Student: The target is a Streptomyces protein of the pyridoxamine 5'-phosphate oxidase family: MTHRLPPDLRRTVELDPDEALRLLSSVPLGRIVFPIDFPKWALPAVRPVNHILDDGDIIVCARNGAILTAPTEQADSQGVAVAYQADEIDHNTGLRWSVVATGHCHLVTNPEQVARYRAALRPQSDRGPDHVVRIQPDLVTGIRRAVSD

The starting design is an 87-residue minibinder: MSRKEILEEAFEVVFRHLEKLVEKYKGLDPDDPEDRKRLLRFGAEAAQIVAYYYYNLKIYLPEYTEEEFEEGLEKVIERLKKLLEKQ

Predicted complex (target, then binder):
């Protein structure tokens, strides 16, 4: 039997990585955080993108190469360091959960993979060639709102 | 404290972490290959700070709108740009 919870329900519970990734996969939209504005200093930038998960990797489409061009000298075997975030907000109770993955990203170049991912990420349908980017998480963390006893 | 002041204080914490990061990396020469590697690392660390603090604030301040968070972040990035221009 459930009953009405008290108004002050802002306790949070840490998510294990597998649950965090499952929650991230349950929504179609997130934000990639990456460095831009080089030549001397790189600044963090935040861009909303659609995503899917493929075997624990986060796959996104990006309209230009800005993610991959800054910083270009780091584009060796490690890829570009990025963070990725998604959440879910309930209109009545506020934030339900938030997940942050940190890791590195690379451009997906295999044409068959590109085609498959574009179909799955769909359908922006509007314009311009998109780049398909794979984010390989090194660390996944998350928090969700807990229900009190 | 007013609603606006609470959010501004939260983003002040984010800026102070970025400011400490600038101190760690200042004085580097972008034409020196080794210093350039460290400047690239600054960019990655700054992005991680933004991701962790900006989005975790949404958990602890759930009554604020996405627009309010985006505005706060824009102000923090602008302050960071001004700080870097002085280096």
């Amino acid at each position: 039997m459930t009953h009405r919870l008290p108004p002050d329900l802002r306790r949070t519970v840490e998510l294990d990585p597998d649950e965090a990734l499952r929650l991230l996969s349950s929504v179609p939209l997130g934000r990639i955080v990456f460095p831009i504005d080089f030549p001397k200093w790189a600044l963090p930038a935040v861009r909303p993108v659609n995503h899917i998960l493929d075997d624990g990797d986060i796959i996104v489409c990006a309209r230009n190469g800005a993610i991959l061009t800054a910083p270009t000298e780091q584009a060796d075997s490690q890829g570009v360091a990025v963070a990725y975030q998604a959440d879910e907000i309930d209109h009545n109770t506020g934030l339900r959960w938030s997940v942050v993955a940190t890791g590195h990203c690379h451009l997906v170049t295999n044409p068959e993979q590109v085609a498959r991912y574009r179909a799955a990420l769909r359908p922006q349908s509007d314009r311009g060639p998109d780049h398909v980017v794979r984010i390989q998480p090194d660390l996944v963390t998350g928090i969700r709102r807990a229900v009190s006893d | 404290m007013s609603r606006k002041e609470i959010l501004e204080e939260a983003f002040e914490v984010v800026f102070r972490h970025l400011e400490k990061l600038v101190e760690k990396y200042k004085g580097l020469d972008p034409d020196d290959p080794e210093d350039r590697k460290r400047l690239l690392r600054f960019g990655a660390e700054a992005a991680q700070i933004v991701a962790y603090y900006y989005y975790n604030l949404k958990i602890y301040l759930p009554e604020y709108t996405e627009e309010e968070f985006e505005e706060g972040l824009e102000k923090v990035i602008e302050r960071l740009k001004k700080l870097l221009e002085k280096q």

How does it sit?

Tutor: Its second helix lies across the target's strands, meeting Val33, Arg31, Asp87 and Ile143, while its third helix covers target Leu43, Pro44 and Val46. Side chains from all three helices gather around target Trp41. Every structure and verdict here comes from computation, not measurement.

Student: Rate Y55D/L73F as a modification to the binder.

Tutor: Harmful, most likely: predicted binding weakens. Binder Tyr55 lies against target Arg31 and Gln85, and binder Leu73 against target Val46. The mutant has no reliable pose, so its contacts cannot explain the loss.

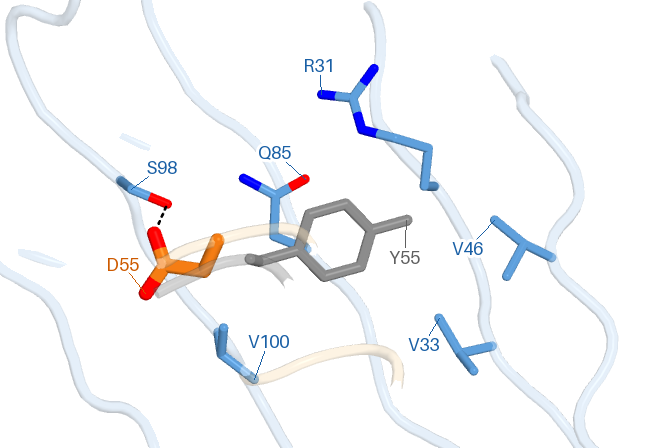
Y55D near target Arg31, Gln85 and Val100, with the old side chain gray, the new one orange and target residues blue. Only one of the repeated predictions is pictured each time, with dashes for its possible hydrogen bonds; the description keeps to bonds found in a majority of the models.

Student: Is Y55D alone harmful or helpful?

Tutor: Neither, by the prediction. The aspartate gives up the ring's packing and sits near the like charge of target Asp87, and the binder shifts. That points to L73F, or the combination, as the earlier problem. We keep the starting design.

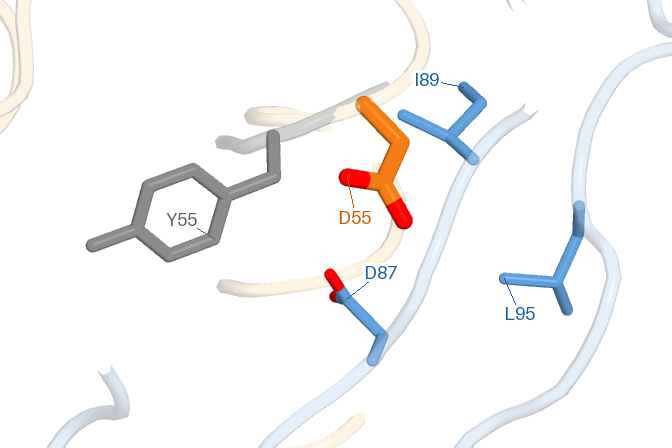
Y55D near target Asp87, Ile89 and Leu95, with the old binder laid onto the new pose.

Student: True or false: E70Q strengthens binding.

Tutor: False; predicted binding is essentially unchanged. Neither side chain keeps steady contact with the target. A salt bridge from binder Arg36 to target Glu73 disappears at no evident cost.

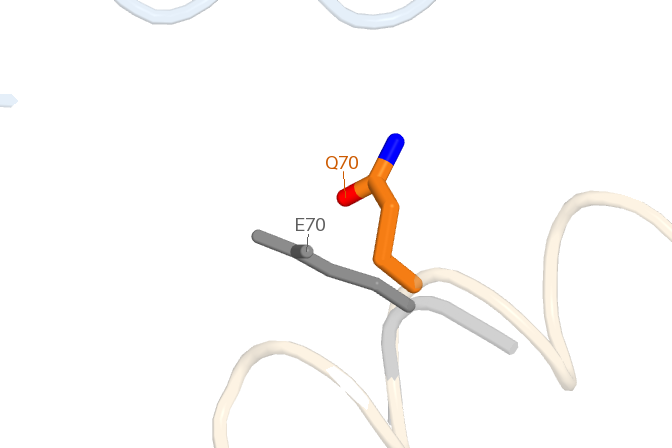
E70Q, with no target residue close enough to draw.

Student: Tell me whether L40K/L84A affects binding.

Tutor: It seems to: predicted binding improves, and this becomes the running best. In the second helix, Leu40 rests on target Pro71 and Glu73, whereas lysine only grazes target Gln74. In the third, Ala84 keeps leucine's contact with target Trp41 and adds a backbone hydrogen bond to it. The smaller side chain may allow a closer approach, but either mutation could be responsible.

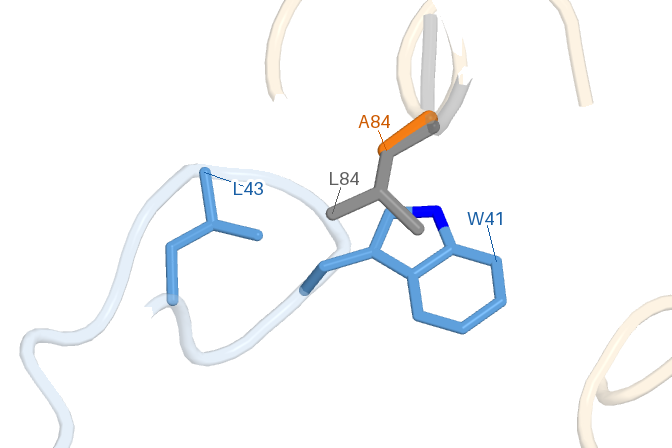
L84A beside target Trp41 and Leu43.

Student: Help me understand the effect of V50W/Y54S on recognition.

Tutor: Predicted recognition suffers greatly. Binder Val50 nestles against target Val33 and Pro44, and binder Tyr54 against target Arg31. No dependable pose emerges for the mutant. Tryptophan may be too bulky, or serine too small to replace the ring.

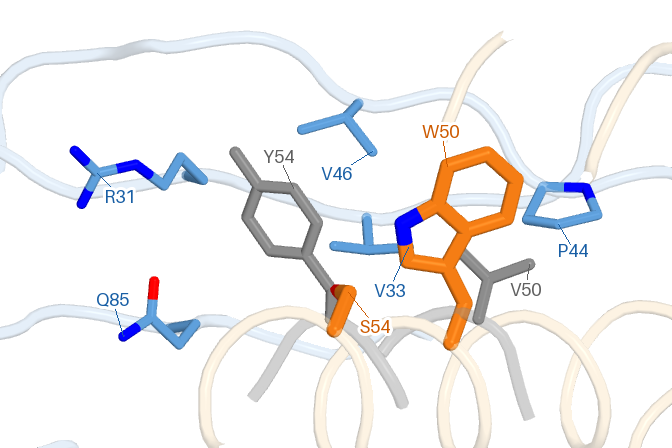
V50W/Y54S near target Arg31, Val33 and Pro44.

Student: How would you rate E66V/I77F?

Tutor: Very harmful, the prediction suggests. In the third helix, Glu66 forms a salt bridge with target Arg31, and Ile77 just brushes target Pro44. Valine cannot pair with that charge and phenylalanine may crowd its site, but with the pose uncertain, both are guesses.

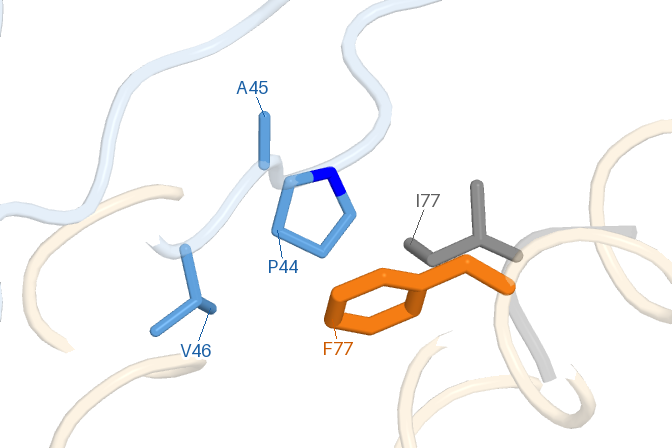
I77F near target Pro44, Ala45 and Val46.

Student: Is A47V harmful or helpful?

Tutor: Very helpful, according to the prediction. In the running best, binder Ala47 rests only on target Val33. Valine also reaches target Phe34, Pro35, Val82 and Ala83, so its extra methyl groups probably fill a hydrophobic hollow. It joins L40K/L84A in the running best.

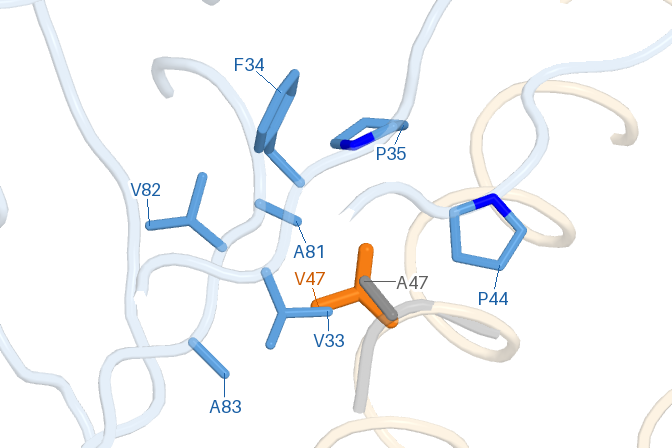
A47V among target Val33, Phe34, Pro35, Val82 and Ala83.

Student: True or false: V50I/E66F strengthens binding.

Tutor: False; predicted binding gets much weaker. Binder Ile50 meets the same target residues as valine, while Phe66 trades the salt bridge with target Arg31 for packing against it and Val46. Binder Val47 also loses target Pro35. Enlarging position 50 and removing Glu66 have each appeared in an earlier poor mutant, though neither alone.

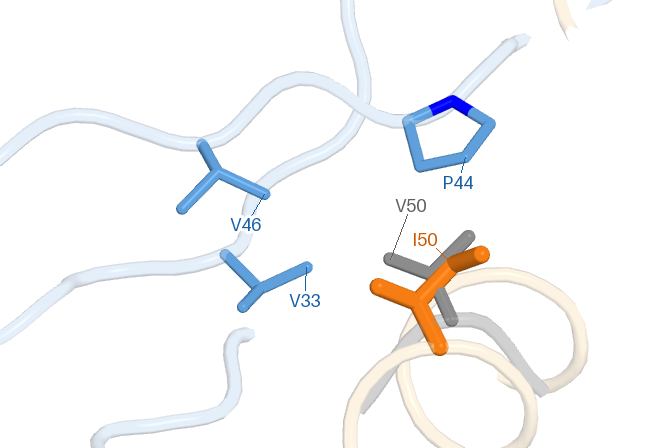
V50I beside target Val33, Pro44 and Val46.

Student: Does A51I affect binding?

Tutor: It doesn't appear to in the prediction. Binder Ala51 skims target Val33, Ala83 and Val100; isoleucine presses against these and Gln85. However, binder Val47 and Tyr55 lose contacts, perhaps cancelling the gain. Alanine stays.

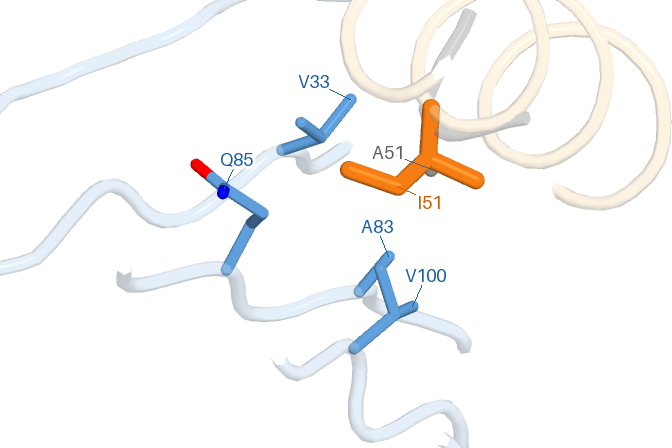
A51I among target Val33, Ala83, Gln85 and Val100.

Student: What does K58E/E85Q do to recognition?

Tutor: Predicted recognition suffers badly. Binder Lys58, in the second helix, forms a salt bridge with target Asp87. Glutamate hydrogen-bonds to target Gln85 and Ser98, but puts a negative charge beside that aspartate. Binder position 85 has no steady contact either way, so repulsion at 58 is the likelier cause.

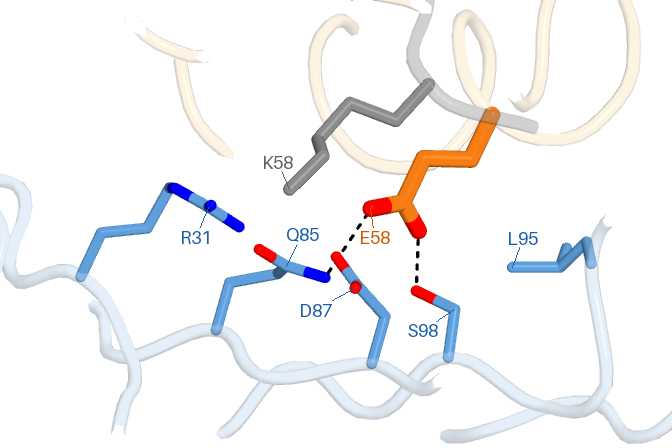
K58E near target Arg31, Gln85, Asp87 and Ser98.

Student: Rate R36Q/K58E.

Tutor: Most likely very harmful to predicted binding. Binder Arg36 has no stable partner in the running best, and glutamine gains target Pro39. Binder Glu58 again faces target Asp87, and the first helix, as in the previous mutant, loses contacts with target Trp41. The shared charge reversal is the natural suspect.

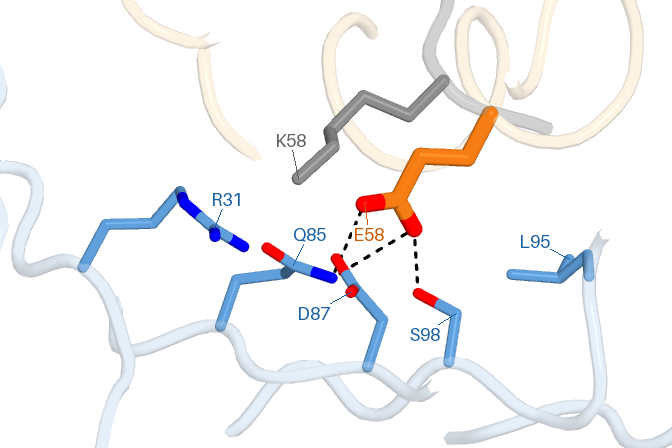
K58E beside target Gln85, Asp87 and Ser98.

Student: Is A46G harmful or helpful?

Tutor: Neither, as modelled. Binder Ala46 leans on target Pro44, which glycine hardly reaches, and binder Leu80 loses that proline too. The methyl group seems dispensable, but the running best stands.

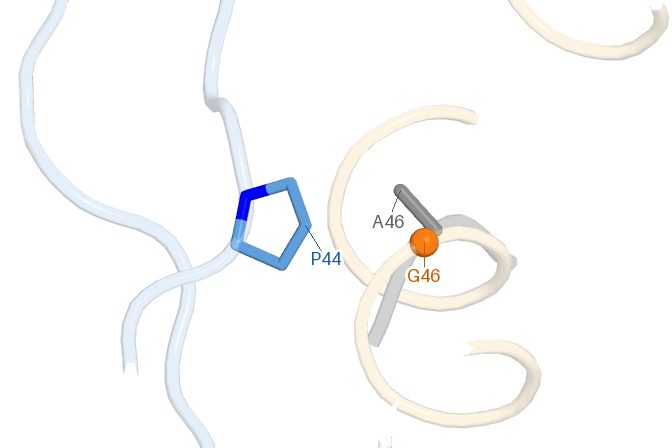
A46G beside target Pro44.

Student: True or false: K58R strengthens binding.

Tutor: True, predicted binding improves. Arginine keeps the salt bridge with target Asp87, adds packing on target Ile89, and avoids lysine's closeness to the positive target Arg31. Binder Tyr54 now hydrogen-bonds to that Arg31, and binder Tyr52 gains target Val100 and Thr102. The longer side chain probably places the charge better. K58R enters the running best.

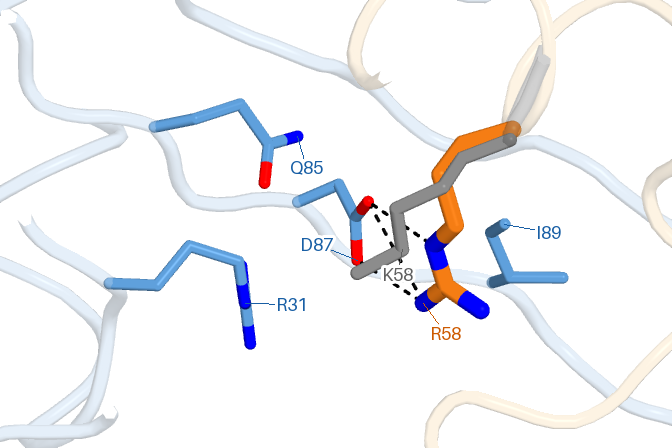
K58R near target Arg31, Gln85, Asp87 and Ile89.

Student: Tell me whether L39M/Y60L affects binding.

Tutor: Not noticeably, in the prediction. At binder position 39, methionine keeps leucine's contact with target Trp41 and adds target Lys40. At 60, leucine loses tyrosine's contact with target Leu5 and Pro6. The effects may be small or offsetting, and neither mutation is kept.

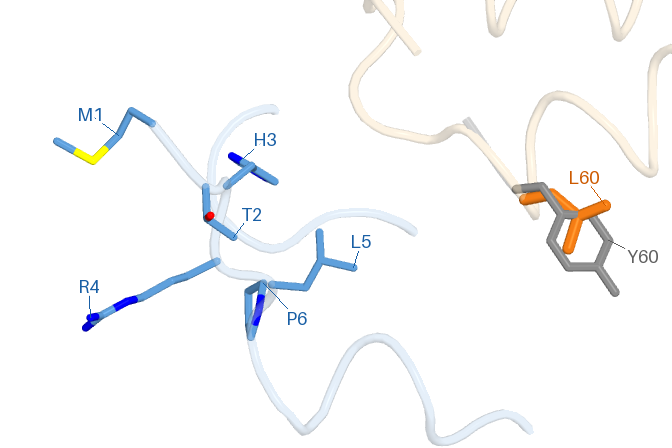
Y60L near target residues Met1 through Pro6.

Student: How does L39D change recognition?

Tutor: Predicted recognition looks essentially the same. Like leucine, the aspartate touches target Trp41. It adds a hydrogen bond to the backbone of target Ala42 but sits near target Asp37, so attraction and repulsion may balance. Leucine stays.

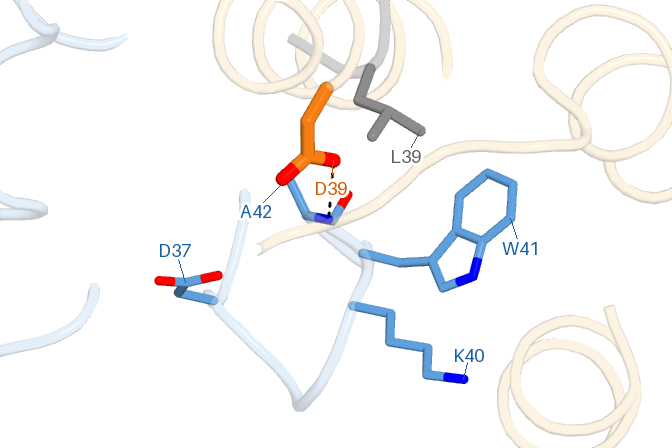
L39D near target Asp37, Lys40, Trp41 and Ala42.

Student: Rate K81F.

Tutor: Neutral for predicted binding, most likely. In the third helix, Lys81 lies along target Leu43, and phenylalanine reaches target Phe38 as well. The contacts don't explain why this extra packing brings no gain. Lysine stays.

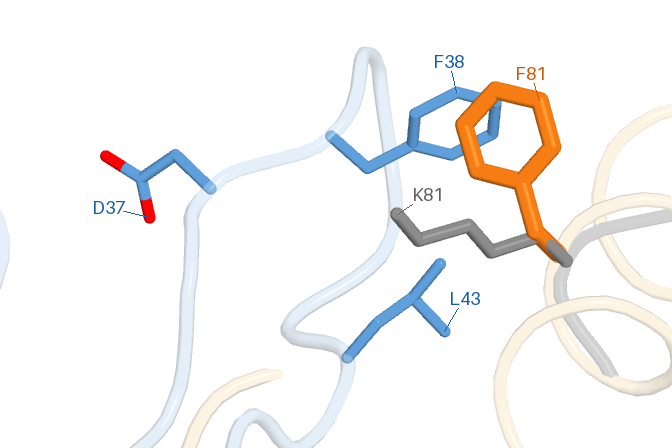
K81F near target Asp37, Phe38 and Leu43.

Student: Is I59T harmful or helpful?

Tutor: Neither, the prediction says. Binder Ile59 sits against target Leu95, Ser98 and Ile143. Threonine keeps Ile143 and hydrogen-bonds to Ser98, which may offset losing Leu95 and the contact between binder Arg58 and target Ile89. Isoleucine stays.

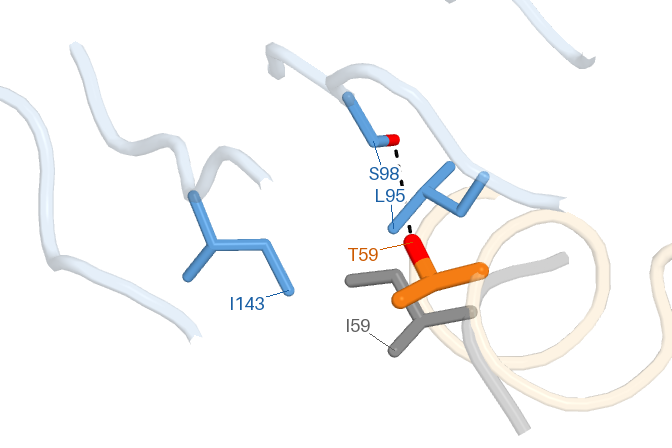
I59T among target Leu95, Ser98 and Ile143.

Student: Which design comes out best overall?

Tutor: The one carrying L40K/A47V/K58R/L84A, predicted to bind far better than the start, with a confidently modelled interface: MSRKEILEEAFEVVFRHLEKLVEKYKGLDPDDPEDRKRLKRFGAEAVQIVAYYYYNLRIYLPEYTEEEFEEGLEKVIERLKKLAEKQ

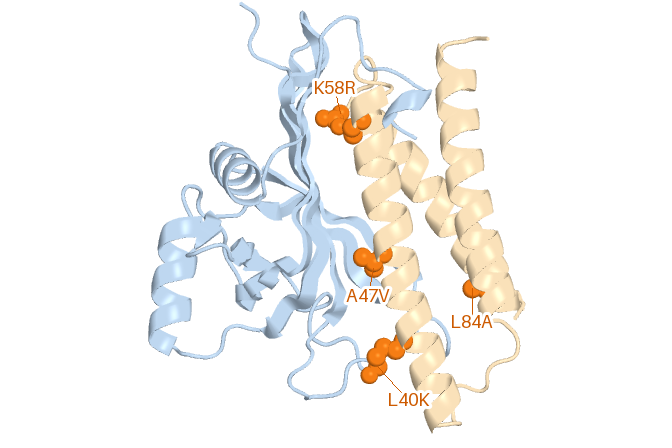
The final complex, with the target pale blue, the binder pale orange and side chains that differ from the start as orange spheres.

Student: So what does this target want from a binder?

Tutor: The predictions favor valine at binder position 47, filling the hydrophobic patch around target Val33, Phe34 and Val82, and a positive charge at 58, preferably arginine, facing target Asp87. They also favor Lys40 and Ala84 as a pair, with the latter's backbone bonded to target Trp41, which binder Val22, Tyr25 and Phe42 help surround.

They suggest keeping binder Val50 against target Val33 and Pro44, and binder Tyr54 and Glu66 beside target Arg31, although these change only in double mutants. Binder positions 39, 46, 51, 55, 59, 70 and 81 tolerate the substitutions tried. Avoid glutamate at 58, and be wary of extra bulk at 50, 73 and 77, each seen only alongside another mutation.